# Designing a minibinder against an archaeal L7Ae-family protein

The surface to be covered belongs to an archaeal protein of the ribosomal L7Ae/L30e/S12e/Gadd45 family. It consists of a loop bearing lysine, phenylalanine and several hydroxyl groups, with a strand and short stretches of helix nearby. Our binder is a helical protein of 85 residues. All structures and outcomes here are computed predictions, not measurements.

Target: MAKAQDKTVKDIKALLEKKKILIGTKTTLKALRAGKLAKAFLAINCSEATKEDLRHYTTGSSVEVVQTHLNSEELGVVCKKSFTVSLLGVLK

Starting binder: SRHEWRRAVRQLRRDRRRVRRLFRERGVDVDAVEELFKAVVEEGRADEDLAQEIDEVGERYPDDEELRRAIKAFNEGQRVVHRAQ

Backbone model:
Amino acid sequence: MAKAQDKTVKDIKALLEKKKILIGTKTTLKALRAGKLAKAFLAINCSEATKEDLRHYTTGSSVEVVQTHLNSEELGVVCKKSFTVSLLGVLK
Amino acid sequence: SRHEWRRAVRQLRRDRRRVRRLFRERGVDVDAVEELFKAVVEEGRADEDLAQEIDEVGERYPDDEELRRAIKAFNEGQRVVHRAQ
């Protein structure tokens, strides 16, 4: 549990440094609909509506959807944001 | 508690005034700030997308420490209000 959480955090931080990460639900879903998204990370308390949108737009695609073990406050801290983060995207 | 909520809202009103002023000085639309304030205070609703939109203004002016601090304070303040309800 702790090791998996550490790896996820390291991966997200590395992606933030490379500027390949999108922060926030609206921005991530927009990139997904445009076919620009490679991967998404979800907080454990991500809404069911957002999960349904992800399923809808990822059906038949190669986009990887990763359910994290972090809540939205923890993801916000990892992303160095002053607000909660429920969804992150990774650009192709 | 209710007194903690009231204190947080008073502080958030001050933070909103400061962010609005700084946005207007830079020709930035204040709608996201107003909408997020209403969502949190009047509706008891968090809105991460509005908070992100406001934060992105600070990224446009990375050397503007006053603006970045004001945005951070506002975004932290709305979280405090939301948690206190």

The binder's helices 3 and 4 lie against the target loop from Lys81 to Ser86. Helix 3 also reaches target residues Ile23 to Thr27, and helix 4 reaches target Glu73. Each candidate makes replacements in the incumbent, the best binder so far, and is compared with it.

## Candidate 1: D49H

Binder Asp49, on helix 3, hydrogen-bonds to the backbone of target Thr25 and Lys26 and rests against Lys26. The predicted effect of D49H on binding is strongly negative. No reliable pose emerges. A small carboxylate suits backbone NH groups at the start of a helix, and a bulkier, largely neutral ring is probably a poor substitute.

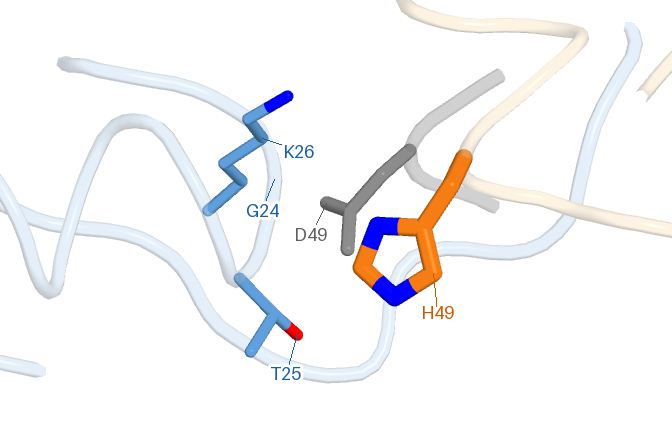
D49H overlaid on the incumbent's pose near target Thr25 and Lys26, with the old side chain gray, the new one orange and target residues blue. Throughout, dashed lines are the polar contacts of just the one model drawn; only those that persist from model to model count as bonds in the text.

## Candidate 2: A51V/E56Q

On binder helix 3, Ala51 sits against target Phe83, while Glu56 only grazes target Thr27. The predicted outcome for engagement of the target is a large loss. The binder's placement becomes uncertain. Branched valine may crowd Phe83, but neither replacement is tested alone.

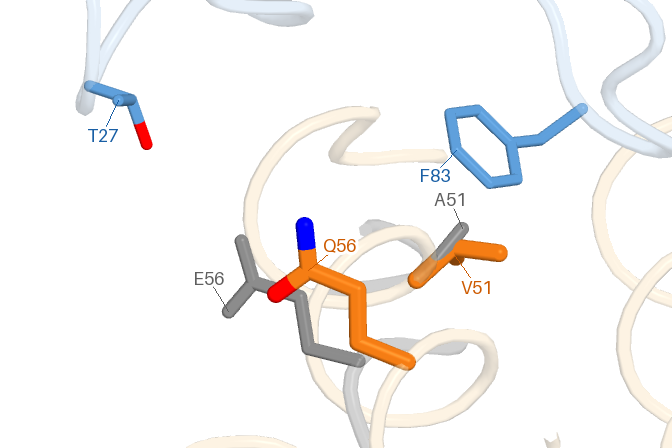
A51V/E56Q with target Thr27 and Phe83.

## Candidate 3: E48A

Binder Glu48, on helix 3, lies along target Thr84, Val85 and Ser86, hydrogen-bonding to Thr84 and to both the side chain and backbone of Ser86. For E48A, the predicted verdict is a badly impaired binder. No trustworthy complex forms in the model. Alanine cannot supply these side-chain bonds, which suggests that they anchor the binder.

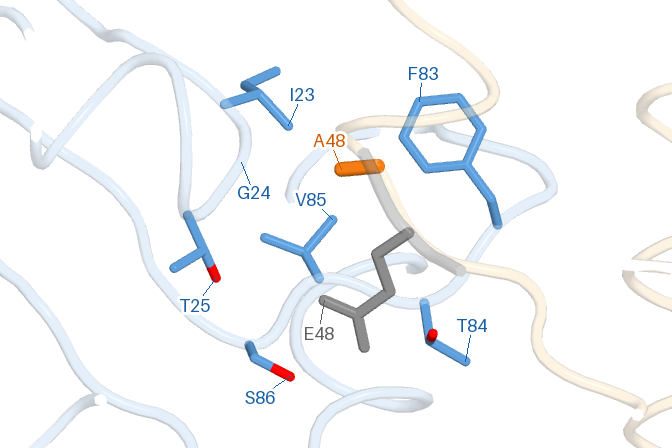
E48A with target Thr84, Val85 and Ser86.

## Candidate 4: D49P/E76Y

Binder Asp49 holds the target backbone at Thr25 and Lys26, and Glu76, on helix 4, touches target Ser82. Against the incumbent, the expected binding outcome is a heavy loss. The pose is unresolved. Proline lacks the carboxylate and may distort helix 3, though the tyrosine could also contribute.

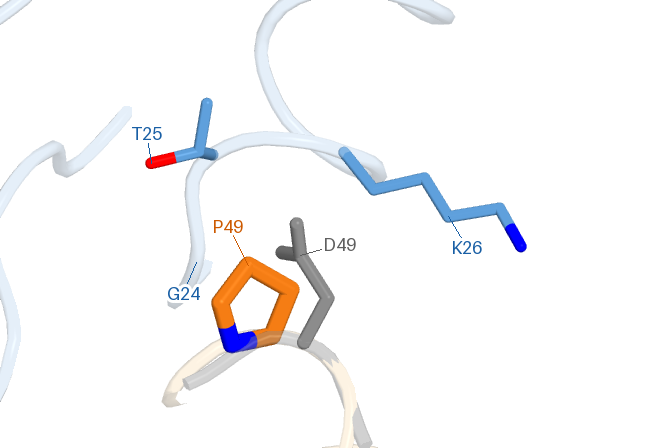
D49P overlaid on the incumbent's pose, with target Thr25 and Lys26.

## Candidate 5: E48L/R79T

Binder Glu48 bonds to target Thr84 and Ser86. Arg79, on binder helix 4, forms a salt bridge with target Glu73 and leans on Phe83. The modelled effect on binding is sharply negative. Again there is no dependable pose. Leucine cannot make glutamate's hydrogen bonds, a plausible cause, but threonine's share is unknown.

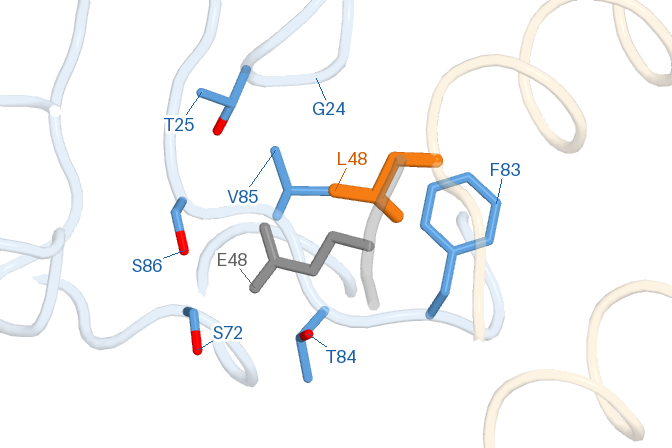
E48L with target Thr84, Val85 and Ser86.

## Candidate 6: Q52Y

Binder Gln52, on helix 3, hydrogen-bonds to the backbone of target Ile23 and contacts Ile23 and Phe83. The predicted outcome for target engagement is essentially no change, and the incumbent stays.

Tyr52 lies against target Ile23 and Thr27, giving up the hydrogen bond and the Phe83 contact. Binder Arg79 loses its salt bridge to target Glu73, while binder Arg83 gains packing there. The new contacts may roughly repay those lost.

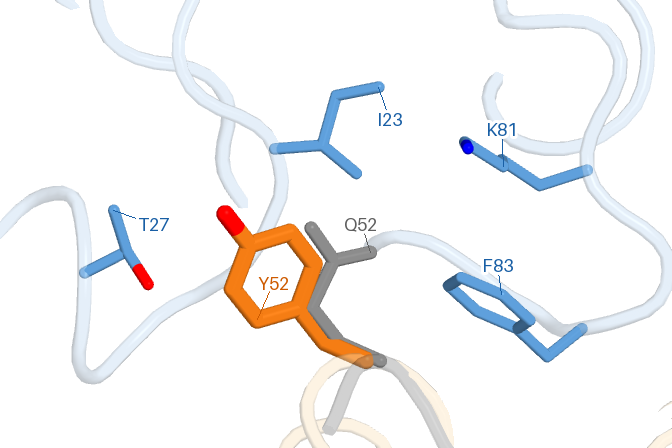
Q52Y with target Ile23, Thr27 and Phe83.

## Candidate 7: D49E/E56Q

Binder Asp49 meets the target backbone at Thr25 and Lys26, and Glu56 brushes target Thr27. The computed verdict is a much poorer binder. No convincing pose is found. Glutamate keeps the charge but adds a methylene, so reach may matter at position 49, although E56Q clouds that inference.

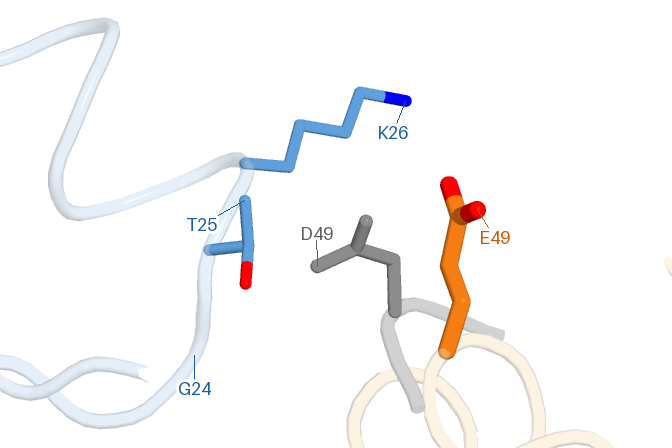
D49E overlaid on the incumbent's pose, with target Thr25 and Lys26.

## Candidate 8: E4R/A46L

Neither binder Glu4, on helix 1, nor Ala46, in the loop before helix 3, touches the target consistently. The predicted binding outcome is a gain, and this candidate becomes the incumbent.

Arg4 remains out of contact, Leu46 just reaches target Thr84, and binder Asn75 gains a hydrogen bond to target Ser82. These small changes may help, but neither replacement can be credited separately.

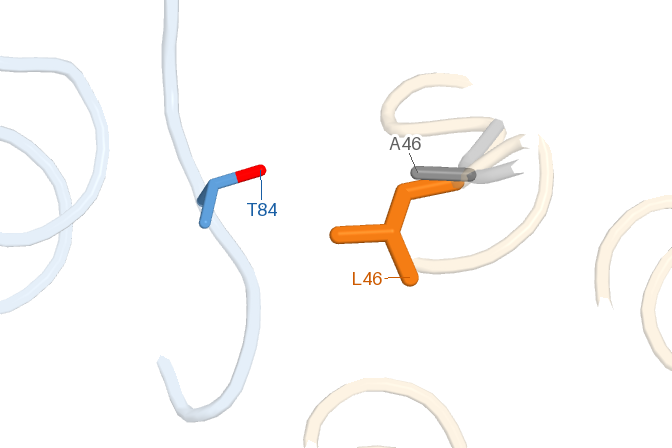
A46L with target Thr84.

## Candidate 9: E48V/D49Y

Binder Glu48 bonds to target Thr84 and Ser86, and Asp49 to the backbone of target Thr25 and Lys26. The expected effect on binding is severely negative. The model cannot place the binder with confidence. Removing both carboxylates probably leaves this end of helix 3 without its polar attachments.

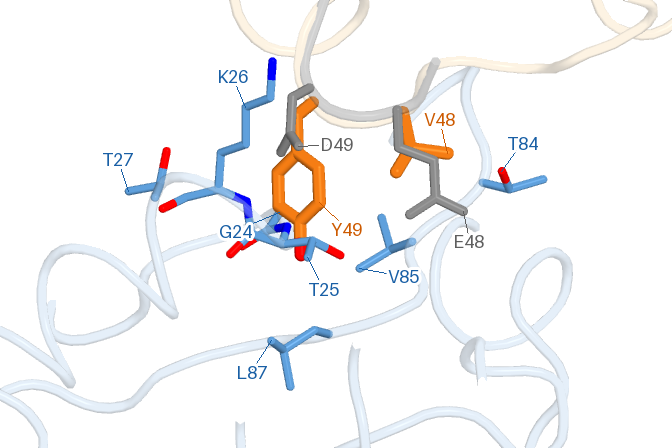
E48V/D49Y overlaid on the incumbent's pose, with target Thr25, Lys26, Thr84 and Val85.

## Candidate 10: R79I

In the current incumbent, binder Arg79 hydrogen-bonds to the backbone of target Ser82. The predicted outcome for engagement is a large improvement, and R79I is carried forward.

Ile79 packs against target Phe83 and Thr84, while binder Asn75 loses its hydrogen bond to Ser82. A compact hydrophobic side chain probably covers this patch better than a flexible, charged one. Losing hydrogen bonds need not be costly when good packing replaces them.

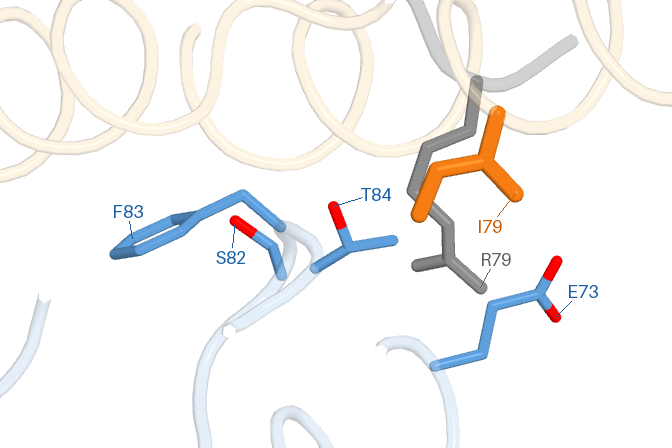
R79I with target Ser82, Phe83 and Thr84.

## Candidate 11: L36A/Y61R

Binder Leu36, on helix 2, and Tyr61, in a loop, have no lasting target contacts. The modelled verdict is an improved binder, which becomes the incumbent.

Neither new residue contacts the target steadily, and binder Glu59 loses its salt bridge to target Lys81. The contacts do not explain this gain.

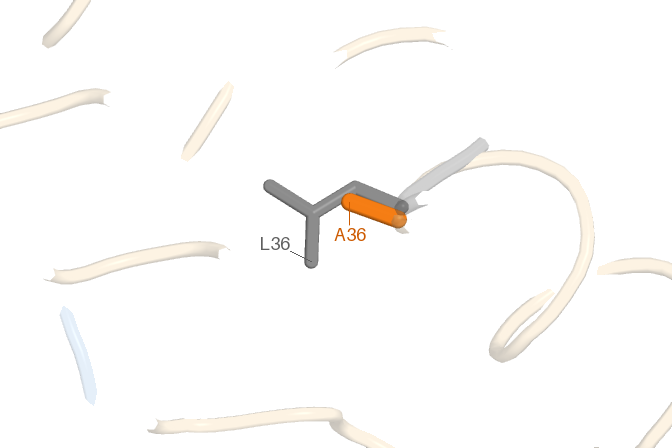
L36A, with no target residue close enough to draw.

## Candidate 12: Q52W/K72R

Binder Gln52 bonds to the backbone of target Ile23 and touches Phe83, while Lys72, on helix 4, skims target Ser82. Relative to the incumbent, the predicted binding outcome is a large loss.

Trp52 contacts target Ile23, Lys81, Phe83 and Val85, and bonds to the Thr84 backbone instead of Ile23. Arg72 still only skims Ser82. Binder Leu46, Glu48 and Asn75 gain contact with target Phe83, while binder Asp55 loses it. Tyrosine is tolerated at 52 in the starting design, so the larger indole may force an unfavorable rearrangement, though K72R is not excluded.

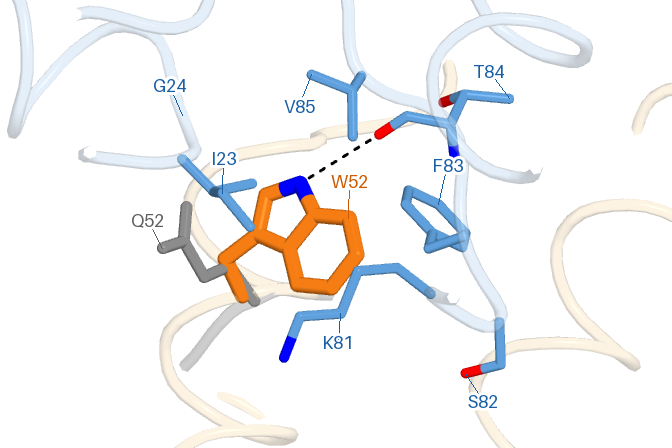
Q52W with target Ile23, Lys81, Phe83, Thr84 and Val85.

## Candidate 13: E48L/D55I

Binder Glu48 bonds to target Thr84 and Ser86. Asp55, also on helix 3, forms a salt bridge with target Lys81 and touches Phe83. The computed effect on binding is strongly negative. No credible pose remains, probably because hydrocarbon side chains can serve neither set of polar partners.

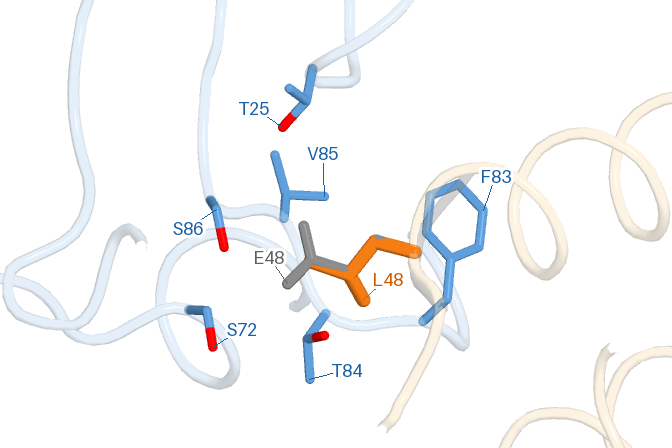
E48L overlaid on the incumbent's pose, with target Thr84, Val85 and Ser86.

## Candidate 14: D55S

Binder Asp55 pairs with target Lys81 and rests on Phe83. The predicted outcome for engagement is a steep loss.

Ser55 keeps the Phe83 contact but not the salt bridge. This lone replacement suggests that the charge matters, perhaps especially now that binder Glu59 no longer pairs with Lys81.

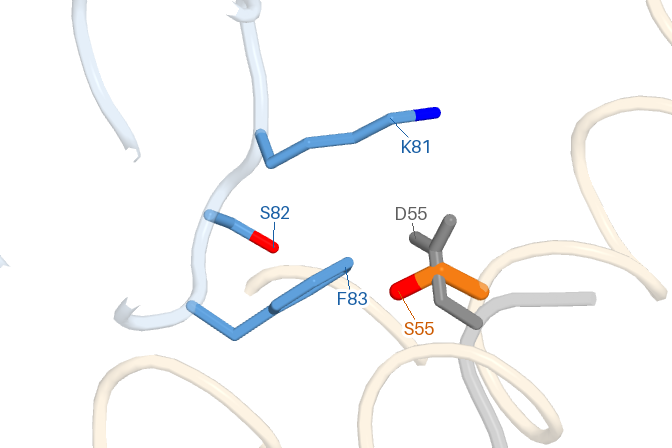
D55S with target Lys81 and Phe83.

## Candidate 15: E48Q/Q52M

Binder Glu48 bonds to target Thr84 and Ser86, and Gln52 to the backbone of target Ile23. The predicted verdict is a greatly impaired binder. Its position on the target is uncertain. Glutamine preserves glutamate's shape without its charge, hinting that a carboxylate is needed, but methionine also forfeits the bond to Ile23.

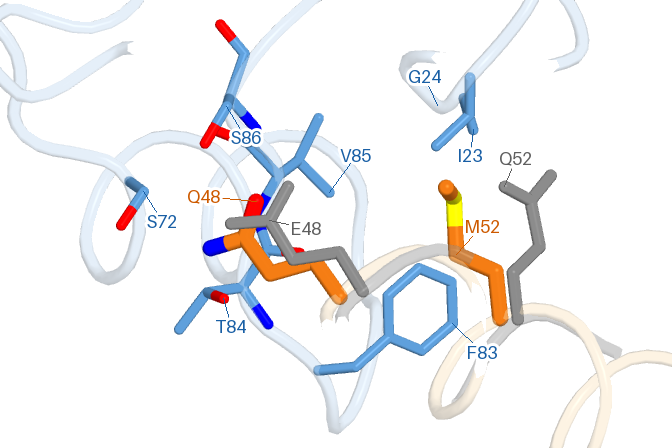
E48Q/Q52M overlaid on the incumbent's pose, with target Ile23, Thr84 and Ser86.

## Candidate 16: D55F/K72L

Binder Asp55 offsets the charge of target Lys81 and contacts Phe83, while Lys72 lightly touches target Ser82. The modelled binding outcome is a major loss against the incumbent.

Phe55 lies against target Lys81 and Phe83, Leu72 remains marginal, and binder Asn75 regains its bond to target Ser82. Although the replacements come together, the result agrees with D55S: packing apparently cannot replace the salt bridge.

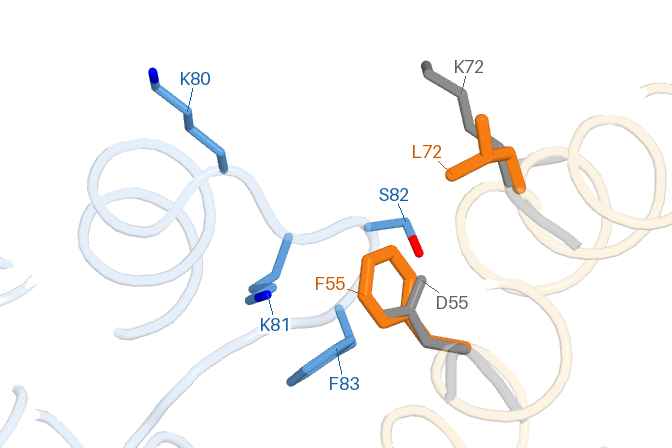
D55F/K72L with target Lys81, Ser82 and Phe83.

## Candidate 17: E48D/D55L

Binder Glu48 reaches target Thr84 and Ser86, and Asp55 pairs with target Lys81. The predicted effect on binding is very negative. No reliable complex results. Aspartate may be too short at 48, but losing the charge at 55 could alone account for the outcome.

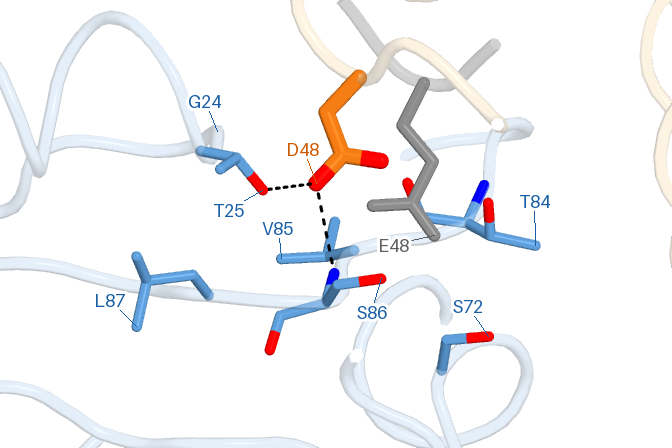
E48D with target Thr84, Val85 and Ser86.

## The resulting design

The best design overall is candidate 11, which carries E4R/L36A/A46L/Y61R/R79I. It is predicted to bind far better than the starting design, with a confidently modelled interface.

Final binder: SRHRWRRAVRQLRRDRRRVRRLFRERGVDVDAVEEAFKAVVEEGRLDEDLAQEIDEVGERRPDDEELRRAIKAFNEGQIVVHRAQ

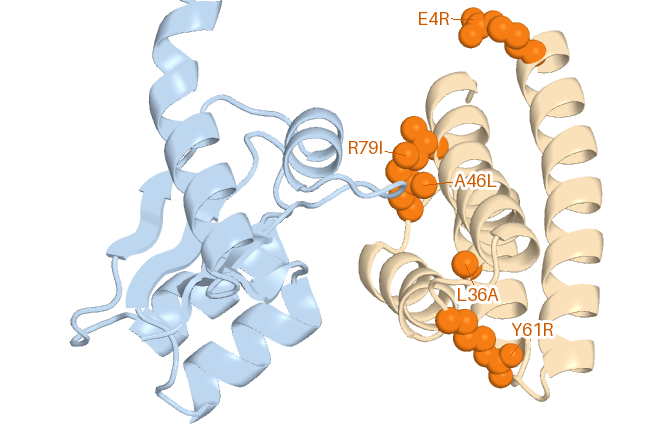
The final complex, with the target pale blue, the binder pale orange and side chains that differ from the start as orange spheres.

## What this target wants

The predictions favor three carboxylates on binder helix 3: Glu48 for target Thr84 and Ser86, Asp49 for the target backbone at Lys26, and Asp55 for target Lys81. Each has a single replacement that sharply weakens predicted binding. Even exchanges between aspartate and glutamate at 48 or 49 fare badly, although those come with second replacements.

Around target Phe83, the models favor compact hydrophobic packing, above all from binder Ile79, with Ala51 alongside. Binder Gln52 bonds to the backbone of target Ile23, and tyrosine there does about as well in the starting design. Binder Asn75 and Arg83 complete the interface at target Ser82 and Glu73.

The predictions argue against removing any of the three carboxylates and, less firmly, against valine at 51 or tryptophan at 52. They favor keeping the polar anchors while fitting a nonpolar side chain against target Phe83 and Thr84.